Mutations of a minibinder against a YprB ribonuclease H-like domain

The target was the YprB ribonuclease H-like domain-containing protein from Bacillota.

Target sequence: MSIFERLNKIKSRRDSPGPKRETDQSPGVIPGGREITGTLGSFLLFESAEPDCCCLPIFTGGLAGNLKLIRGIGPVTEERLKEEGLATLESLLDHPRWGSQAHLVKRLIEEKRTAEIRRLGAPDRDLLCFFAPRDIVFLDIESTGLWASQPLFLIGLLYPDGNKMVAQQFFARHYSEEKALLEAVHRRLKDFSVIVTFNGKRFDIPYMEGRSVEHRLFHRYRHFQVDLLHHARRHFSPVLPDCRLATLEERVLGVIRKDDIPGHLIPETYHRFVRTRDQGLILPVISHNRTDLLSMARLFYLVGEKTVETGGGTQQTGV

Starting binder sequence: IRIENATDIFQYLKSLLEFRAEDYTIEQLYDIFNQYMKLMKENGASEEILNKARELFEEAIKKLQ

Co-folded model of the target and the binder:
């Protein structure tokens, strides 16, 4: 028996309520949560409008002026060519040395072949020009452990809707709701082309995919991913003690959370909520997840805004 | 989940051993411990943190026996 099977077996036997409570028609629906029922079961959805969260930047330009996308052009050559008045890929199309590669790169851009352009070394900032703000979703999960052998129970999405940001948080009231939650999020994420996370390339997305395998859903997420931890390290690592989200909130965003639940206590807090149905245990976790999403959006905007305002100097570039 | 470094991973191990150790067999706890130790090392854990984790684990095992 794998450690995964052992953990799930123990949790099911120990944390299962009596038969009448597993499908939970509970009148104690958590405040702010709305029950959603789909073909694979039910879960709770929390929705909120976030009017104080800033709008996402519109990314324009960058690719056309990134001559380093051409094989053989490094930073020194790019600078020299720009000093000669050859500032764009267009300006190089007739160049005796660079013209054929400039045509190839320009064709990739016209065909919006994002993965290939990324492999040429285009930064996220440049590639985001292929997407509108409405194509972007911020994602954060809460799980019962560090590996996908253990269930997740909350997936939070934050996205622009008109001139405001909207949060949708998909919550499993019991382990049996995880399958329905995963399917609902998978369908919802098809409405977006860019997923922004904090360490989610290594954690959140692989975790969701792994859990989907455990439920025989076999989800794959092929969205363009922007990992804010990577960008925070590039922008702030020289001047900050670390790049924890809490450090970035305090030092970059000027926000200090009051009475926030420590992340390492979230797994036991969820297990205890499942056993007791005490909404007072889980509401702080739902709030923690939403606050993380809001901070991610503010960080994304701030890093994107600084790049646009400064004209993209190397010390200032890099979403 | 906010995991940036080895100290974060240590806190998750500590909480697991404190609240859920009785849910596992001894063999399972060794497997779990080895997974956490590997992850902490991959995230730059100092020998001090690794030793603290070993002490915490030994205490948890002793308590169950």
């Amino acid at each position: 028996m794998s450690i995964f099977e052992r953990l799930n077996k123990i949790k099911s036997r120990r944390d299962s309520p009596g038969p009448k409570r597993e499908t939970d028609q509970s009148p104690g629906v958590i405040p702010g949560g709305r029950e959603i029922t789909g073909t694979l079961g039910s879960f709770l959805l929390f929705e909120s409008a976030e009017p104080d969260c800033c709008c996402l930047p519109i990314f324009t330009g960058g690719l056309a002026g990134n001559l380093k996308l051409i094989r053989g052009i490094g930073p020194v050559t790019e600078e020299r060519l720009k000093e000669e008045g050859l500032a764009t890929l267009e300006s190089l199309l007739d160049h005796p040395r660079w013209g054929s590669q400039a045509h190839l790169v320009k064709r990739l851009i016209e065909e919006k072949r994002t993965a290939e352009i990324r492999r040429l070394g285009a930064p996220d900032r440049d590639l985001l020009c292929f997407f509108a703000p409405r194509d972007i979703v911020f994602l954060d999960i809460e799980s019962t452990g560090l590996w996908a052998s253990q269930p997740l129970f909350l997936i939070g999405l934050l996205y622009p809707d008109g001139n405001k940001m909207v949060a949708q948080q998909f919550f499993a009231r019991h382990y049996s709701e995880e399958k329905a939650l995963l399917e609902a999020v998978h369908r919802r994420l098809k409405d977006f082309s860019v997923i922004v996370t904090f360490n989610g390339k290594r954690f959140d997305i692989p975790y969701m995919e792994g859990r989907s395998v455990e439920h025989r859903l076999f989800h794959r997420y092929r969205h363009f991913q922007v990992d804010l931890l990577h960008h925070a390290r590039r922008h702030f690592s020289p001047v900050l003690p670390d790049c924890r989200l809490a450090t970035l909130e305090e030092r970059v965003l000027g926000v200090i959370r009051k009475d926030d639940i420590p992340g390492h206590l979230i797994p036991e807090t969820y297990h205890r909520f499942v056993r007791t149905r005490d909404q007072g245990l889980i509401l702080p976790v739902i709030s923690h997840n939403r606050t993380d999403l809001l901070s991610m959006a503010r960080l994304f905007y701030l890093v994107g805004e600084k790049t646009v305002e400064t004209g993209g100097g190397t010390q200032q570039t890099g979403v | 989940i906010r995991i940036e470094n080895a100290t974060d991973i240590f806190q998750y191990l500590k909480s697991l051993l404190e609240f859920r150790a009785e849910d596992y067999t001894i063999e399972q706890l060794y497997d779990i411990f080895n997974q956490y130790m590997k992850l902490m090392k991959e995230n730059g854990a100092s020998e001090e943190i690794l030793n603290k984790a070993r002490e915490l684990f030994e205490e948890a095992i002793k308590k169950l026996q």

Nothing was assayed; all structures and effects on binding were predicted by a model.

The first mutant, Q28R+D31L+L39A, altered helix 2 of the starting binder, the initial baseline. L39 rested against target W147, while Q28 and D31 made no lasting target contact. The mutations were expected to leave the complex about as stable and were not kept. A39 still reached W147, and R28 and L31 stayed clear, suggesting that a large side chain was not essential at position 39.

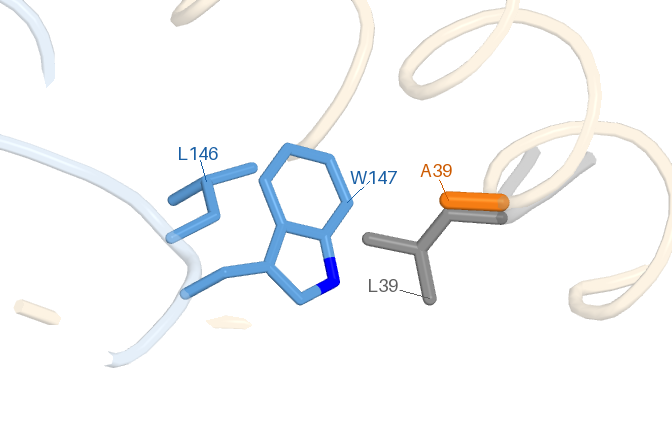
L39A beside target L146 and W147, with the old side chain gray, the new one orange and target residues blue. These views use one predicted model apiece and draw its polar contacts as dashes; the text goes by what most predictions agree on, which may be fewer bonds.

Y12F removed a hydroxyl from helix 1, where Y12 lay against target L146, G263, H264 and P267 and hydrogen-bonded to the G263 backbone. The mutant was predicted to perform far worse than the baseline. It could not be placed reliably, so the starting binder may have depended on that bond, which phenylalanine cannot form.

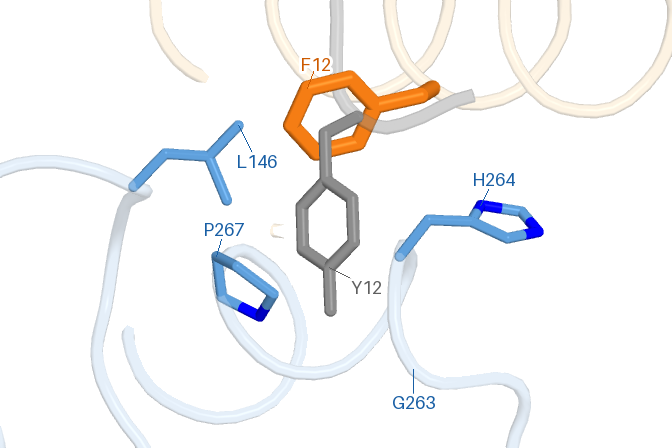
Y12F overlaid on the earlier pose, with target L146, G263, H264 and P267.

Y24I replaced a loop tyrosine that only grazed target Q150. Predicted binding suffered greatly. No dependable pose emerged, and so marginal a contact did not explain the loss; the tyrosine may have supported the binder's own fold.

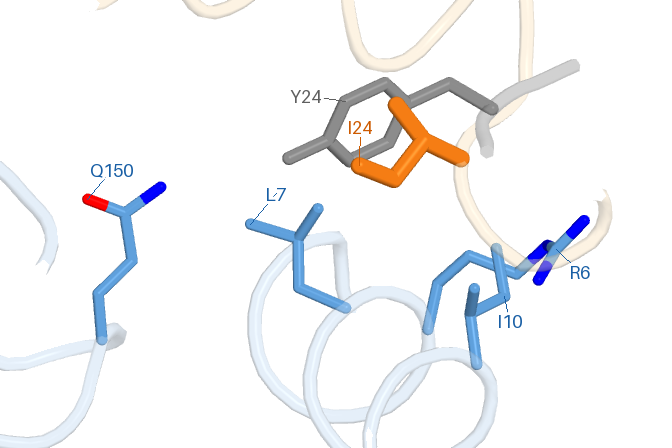
Y24I overlaid on the earlier pose, near target R6, L7, I10 and Q150.

Q35R changed a helix 2 glutamine that leaned on target W147. This variant was predicted to bind more tightly and became the baseline. R35 kept the contact, and its long, cationic side chain may have suited the indole ring better.

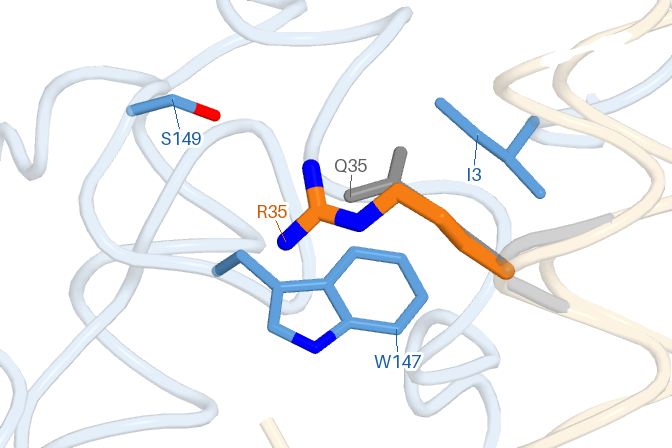
Q35R with target I3, W147 and S149.

N5D+T7E+Q11M spanned the N-terminal loop and early helix 1. N5 brushed target R244, T7 had no persistent partner, and Q11 touched target H264. Together the mutations raised predicted affinity and were carried forward. D5 formed a salt bridge with R244, E7 came just within its reach, and M11 lay against H264, while binder Y12 lost its hydrogen bond to G263. Added negative charge near the arginine plausibly helped, but no mutation could be credited alone.

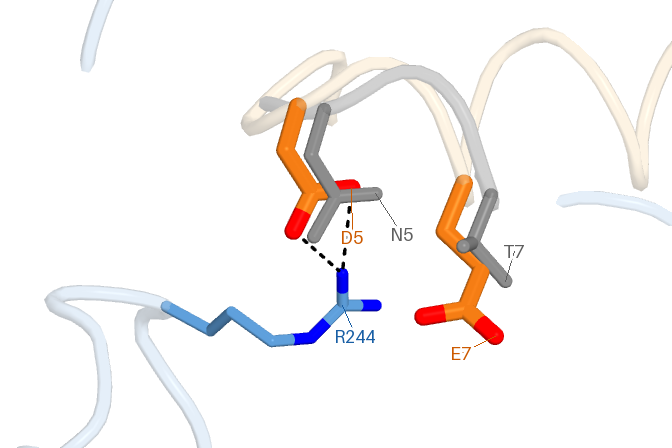
N5D+T7E beside target R244.

Y12F was tried again on this baseline, where Y12 contacted target L146, G263 and H264. The mutation was expected to leave the strength of the complex essentially unchanged and was not adopted. F12 retained those neighbors and added P267. With the hydrogen bond already absent, the hydroxyl probably had little to contribute, which would account for the contrast with the earlier attempt.

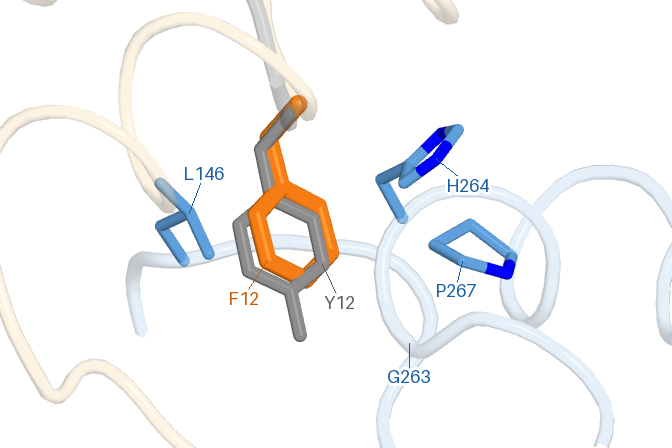
Y12F with target L146, G263, H264 and P267.

I1M changed the N-terminal residue, which touched target S143, F203 and P267 and hydrogen-bonded through its backbone to I141 and E142. In the model, this form performed on a par with the baseline, which stood. The pose shifted and M1 kept only F203, but new contacts from binder D8 to target H264 and binder I9 to target L146 may have compensated.

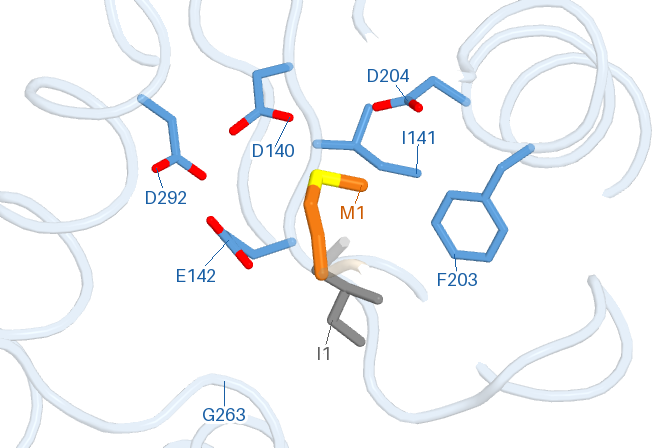
I1M with nearby target residues, including I141, E142 and F203.

D8P replaced an aspartate early in helix 1 that formed a salt bridge with target R244. Computed binding deteriorated sharply. The model found no trustworthy arrangement; proline removed the charge and may also have strained the backbone.

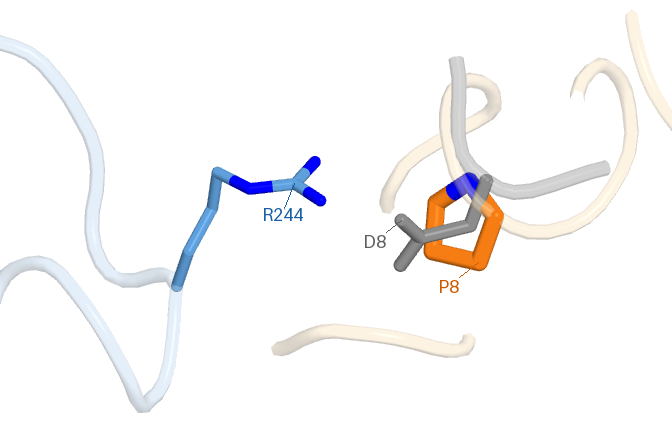
D8P overlaid on the earlier pose, beside target R244.

E4I+M11E+Y36N altered the loop and both helices. E4 contacted target F198, R244 and L245, with hydrogen bonds to R233 and L245; M11 touched target H264, and Y36 covered target L146 and W147. The variant was predicted to bind far less tightly than the baseline. I4 met F198 and L229 and kept the backbone bond to R233, but lost R244 and L245. E11 still touched H264, whereas N36 scarcely reached L146 and W147. Losing aromatic cover there was a plausible cause, although the mutations were not separated.

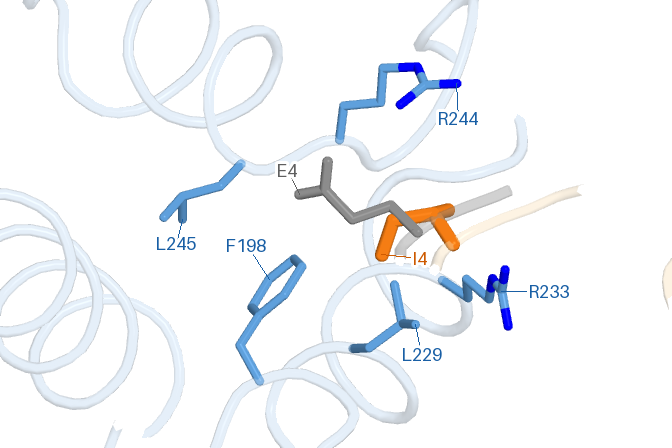
E4I with target F198, L229, R233, R244 and L245.

R20K changed a helix 1 arginine that paired with target E268 and lay against H271, near the like charges of R272 and R275. The mutation lowered predicted affinity. K20 preserved the salt bridge and the H271 contact, so the contacts offered no clear explanation; arginine's flat guanidinium group may simply have fitted the histidine better.

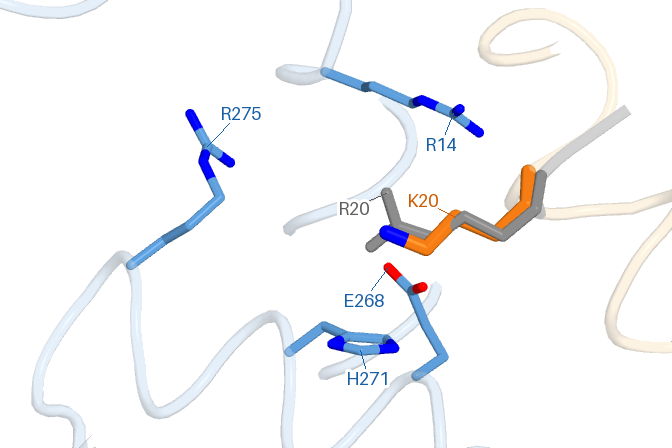
R20K with target R14, E268, H271 and R275.

S15Q enlarged a helix 1 serine that hydrogen-bonded to both the backbone and the side chain of target H264. It was expected to weaken the complex. Q15 touched H264 and L265 without those bonds, and binder F19 lost contact with L265. Glutamine was probably too long to reproduce serine's close geometry.

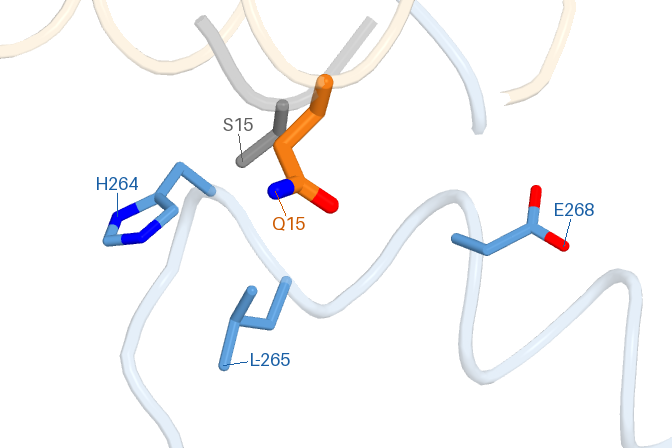
S15Q with target H264, L265 and E268.

D5Y replaced the loop aspartate that formed a salt bridge with target R244. This form was predicted to outperform the baseline and took its place. Y5 lay along target D242, C243 and R244 and hydrogen-bonded to the C243 backbone. Binder E4 gained a hydrogen bond to target N199, while binder I1 and I3 lost backbone bonds. Broader coverage of the target loop apparently outweighed the lost charge pair, perhaps because binder E7 and D8 still engaged R244.

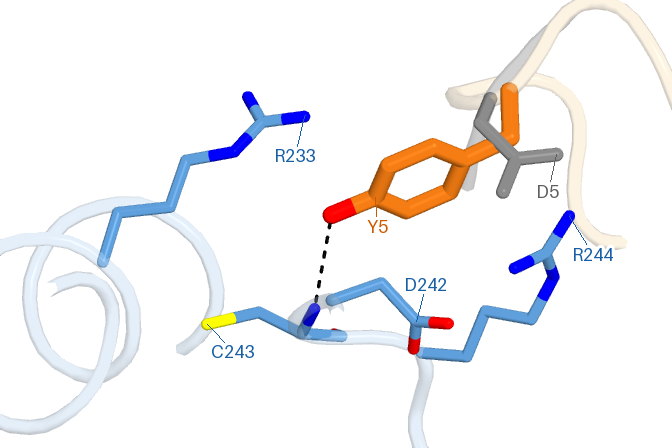
D5Y with target R233, D242, C243 and R244.

E18N changed a helix 1 glutamate that made only glancing contact with target F4. Modelled binding was essentially unaffected, and the baseline was retained. N18 merely skimmed target K11, consistent with a peripheral position.

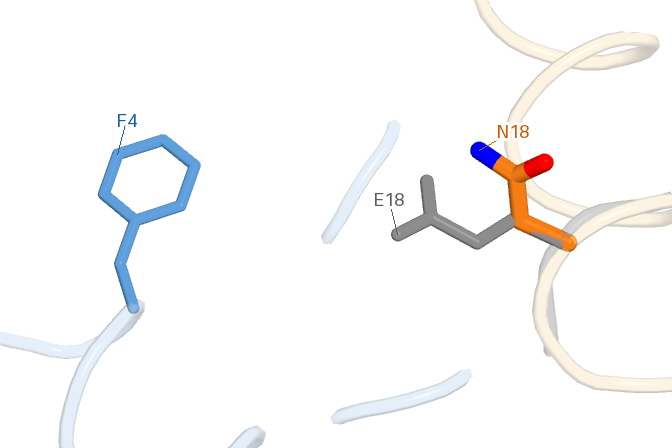
E18N near target F4.

Y12P replaced the tyrosine, which on this baseline contacted target L146, G263 and H264 and again hydrogen-bonded to the G263 backbone. The variant was predicted to bind much more weakly. Its placement was uncertain; proline removed the ring and hydroxyl and probably disrupted helix 1.

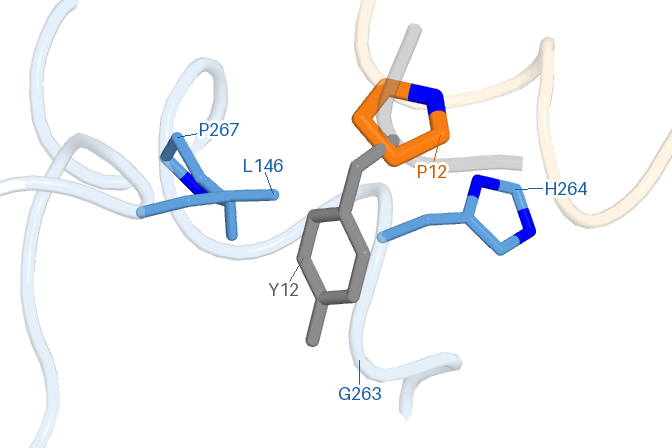
Y12P overlaid on the earlier pose, with target L146, G263, H264 and P267.

D8Y+S15E+L39H changed the binder residues that paired with target R244, hydrogen-bonded to H264 and touched W147, respectively. The combination lowered predicted affinity steeply. No credible pose was obtained. The separate D8P and S15Q results made positions 8 and 15 likely contributors, without isolating any of these mutations.

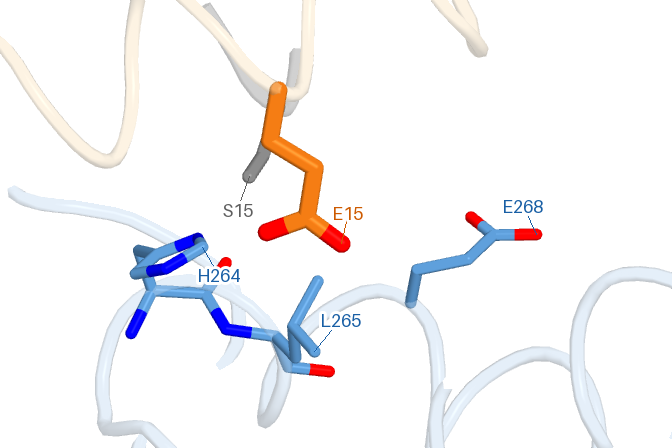
S15E overlaid on the earlier pose, with target H264, L265 and E268.

Y12W put a larger ring in place of the tyrosine lying between target L146, G263 and H264. It was expected to destabilize the complex. The binder adopted a different pose, with W12 against target T144, G145, L146, H264 and P267 and no bond to G263. The indole was probably too bulky for the original fit.

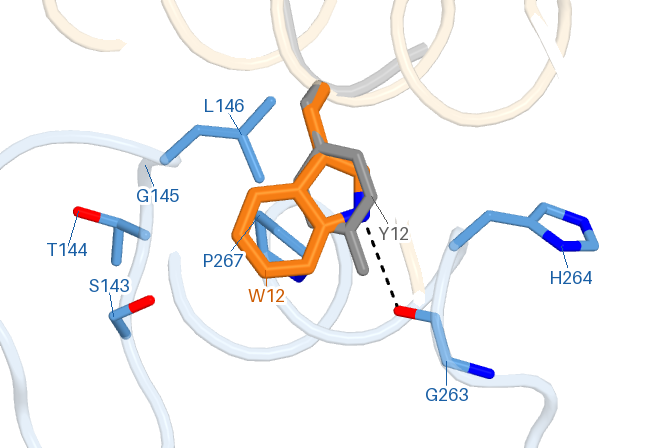
Y12W with the old binder overlaid on the new pose, near target residues including T144, G145, L146, H264 and P267.

M11L exchanged the helix 1 methionine resting on target H264. Its predicted performance matched the baseline, and it was not kept. L11 made the same contact, suggesting that either hydrophobic side chain sufficed.

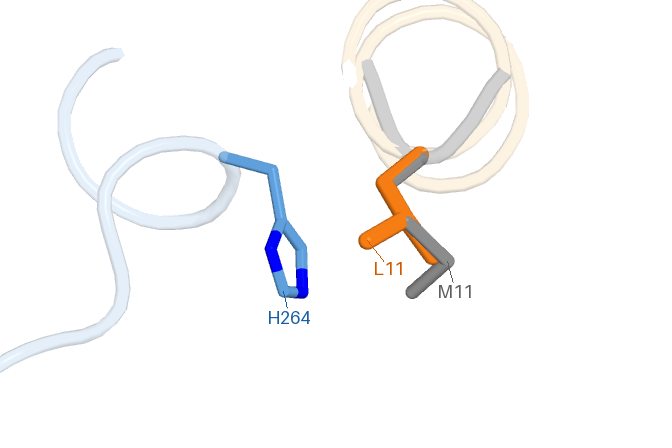
M11L beside target H264.

The best design carried N5Y+T7E+Q11M+Q35R relative to the start. It was predicted to bind far better than the starting binder, with a confidently modelled interface.

Final binder sequence: IRIEYAEDIFMYLKSLLEFRAEDYTIEQLYDIFNRYMKLMKENGASEEILNKARELFEEAIKKLQ

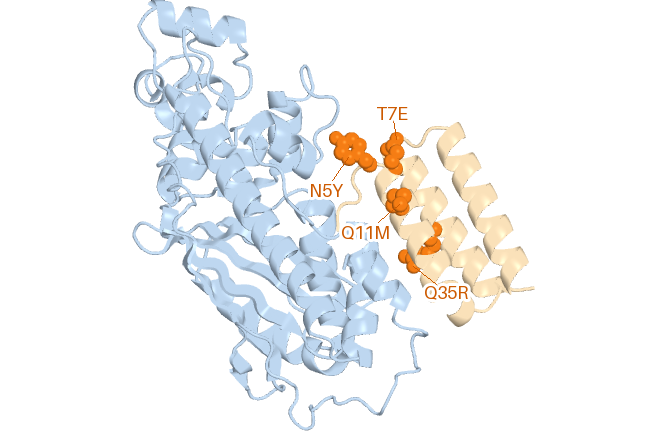
The final complex, with the target pale blue, the binder pale orange and side chains differing from the start as orange spheres.

Overall, the predictions favored an interface carried by the binder's N-terminal loop and both helices. In the loop, hydrophobic I1 and I3 covered target L146 and F203, R2 paired with target D140 and D292, and E4 bonded to target N199. Tyrosine was preferred at position 5, along target D242 to R244, with acidic side chains at 7 and 8 facing R244.

On helix 1, the target surface around G263 and H264 favored methionine or leucine at binder position 11, tyrosine at 12 and a small hydrogen-bonding serine at 15. Arginine was preferred to lysine at 20, beside target E268 and H271. On helix 2, R35 and aromatic Y36 covered target W147, while positions 28, 31 and 39 appeared more tolerant. The predictions disfavored proline at 8 or 12, tryptophan at 12, longer side chains at 15 and isoleucine in place of Y24. Phenylalanine at 12 was tolerated only on a baseline whose tyrosine already lacked its hydrogen bond.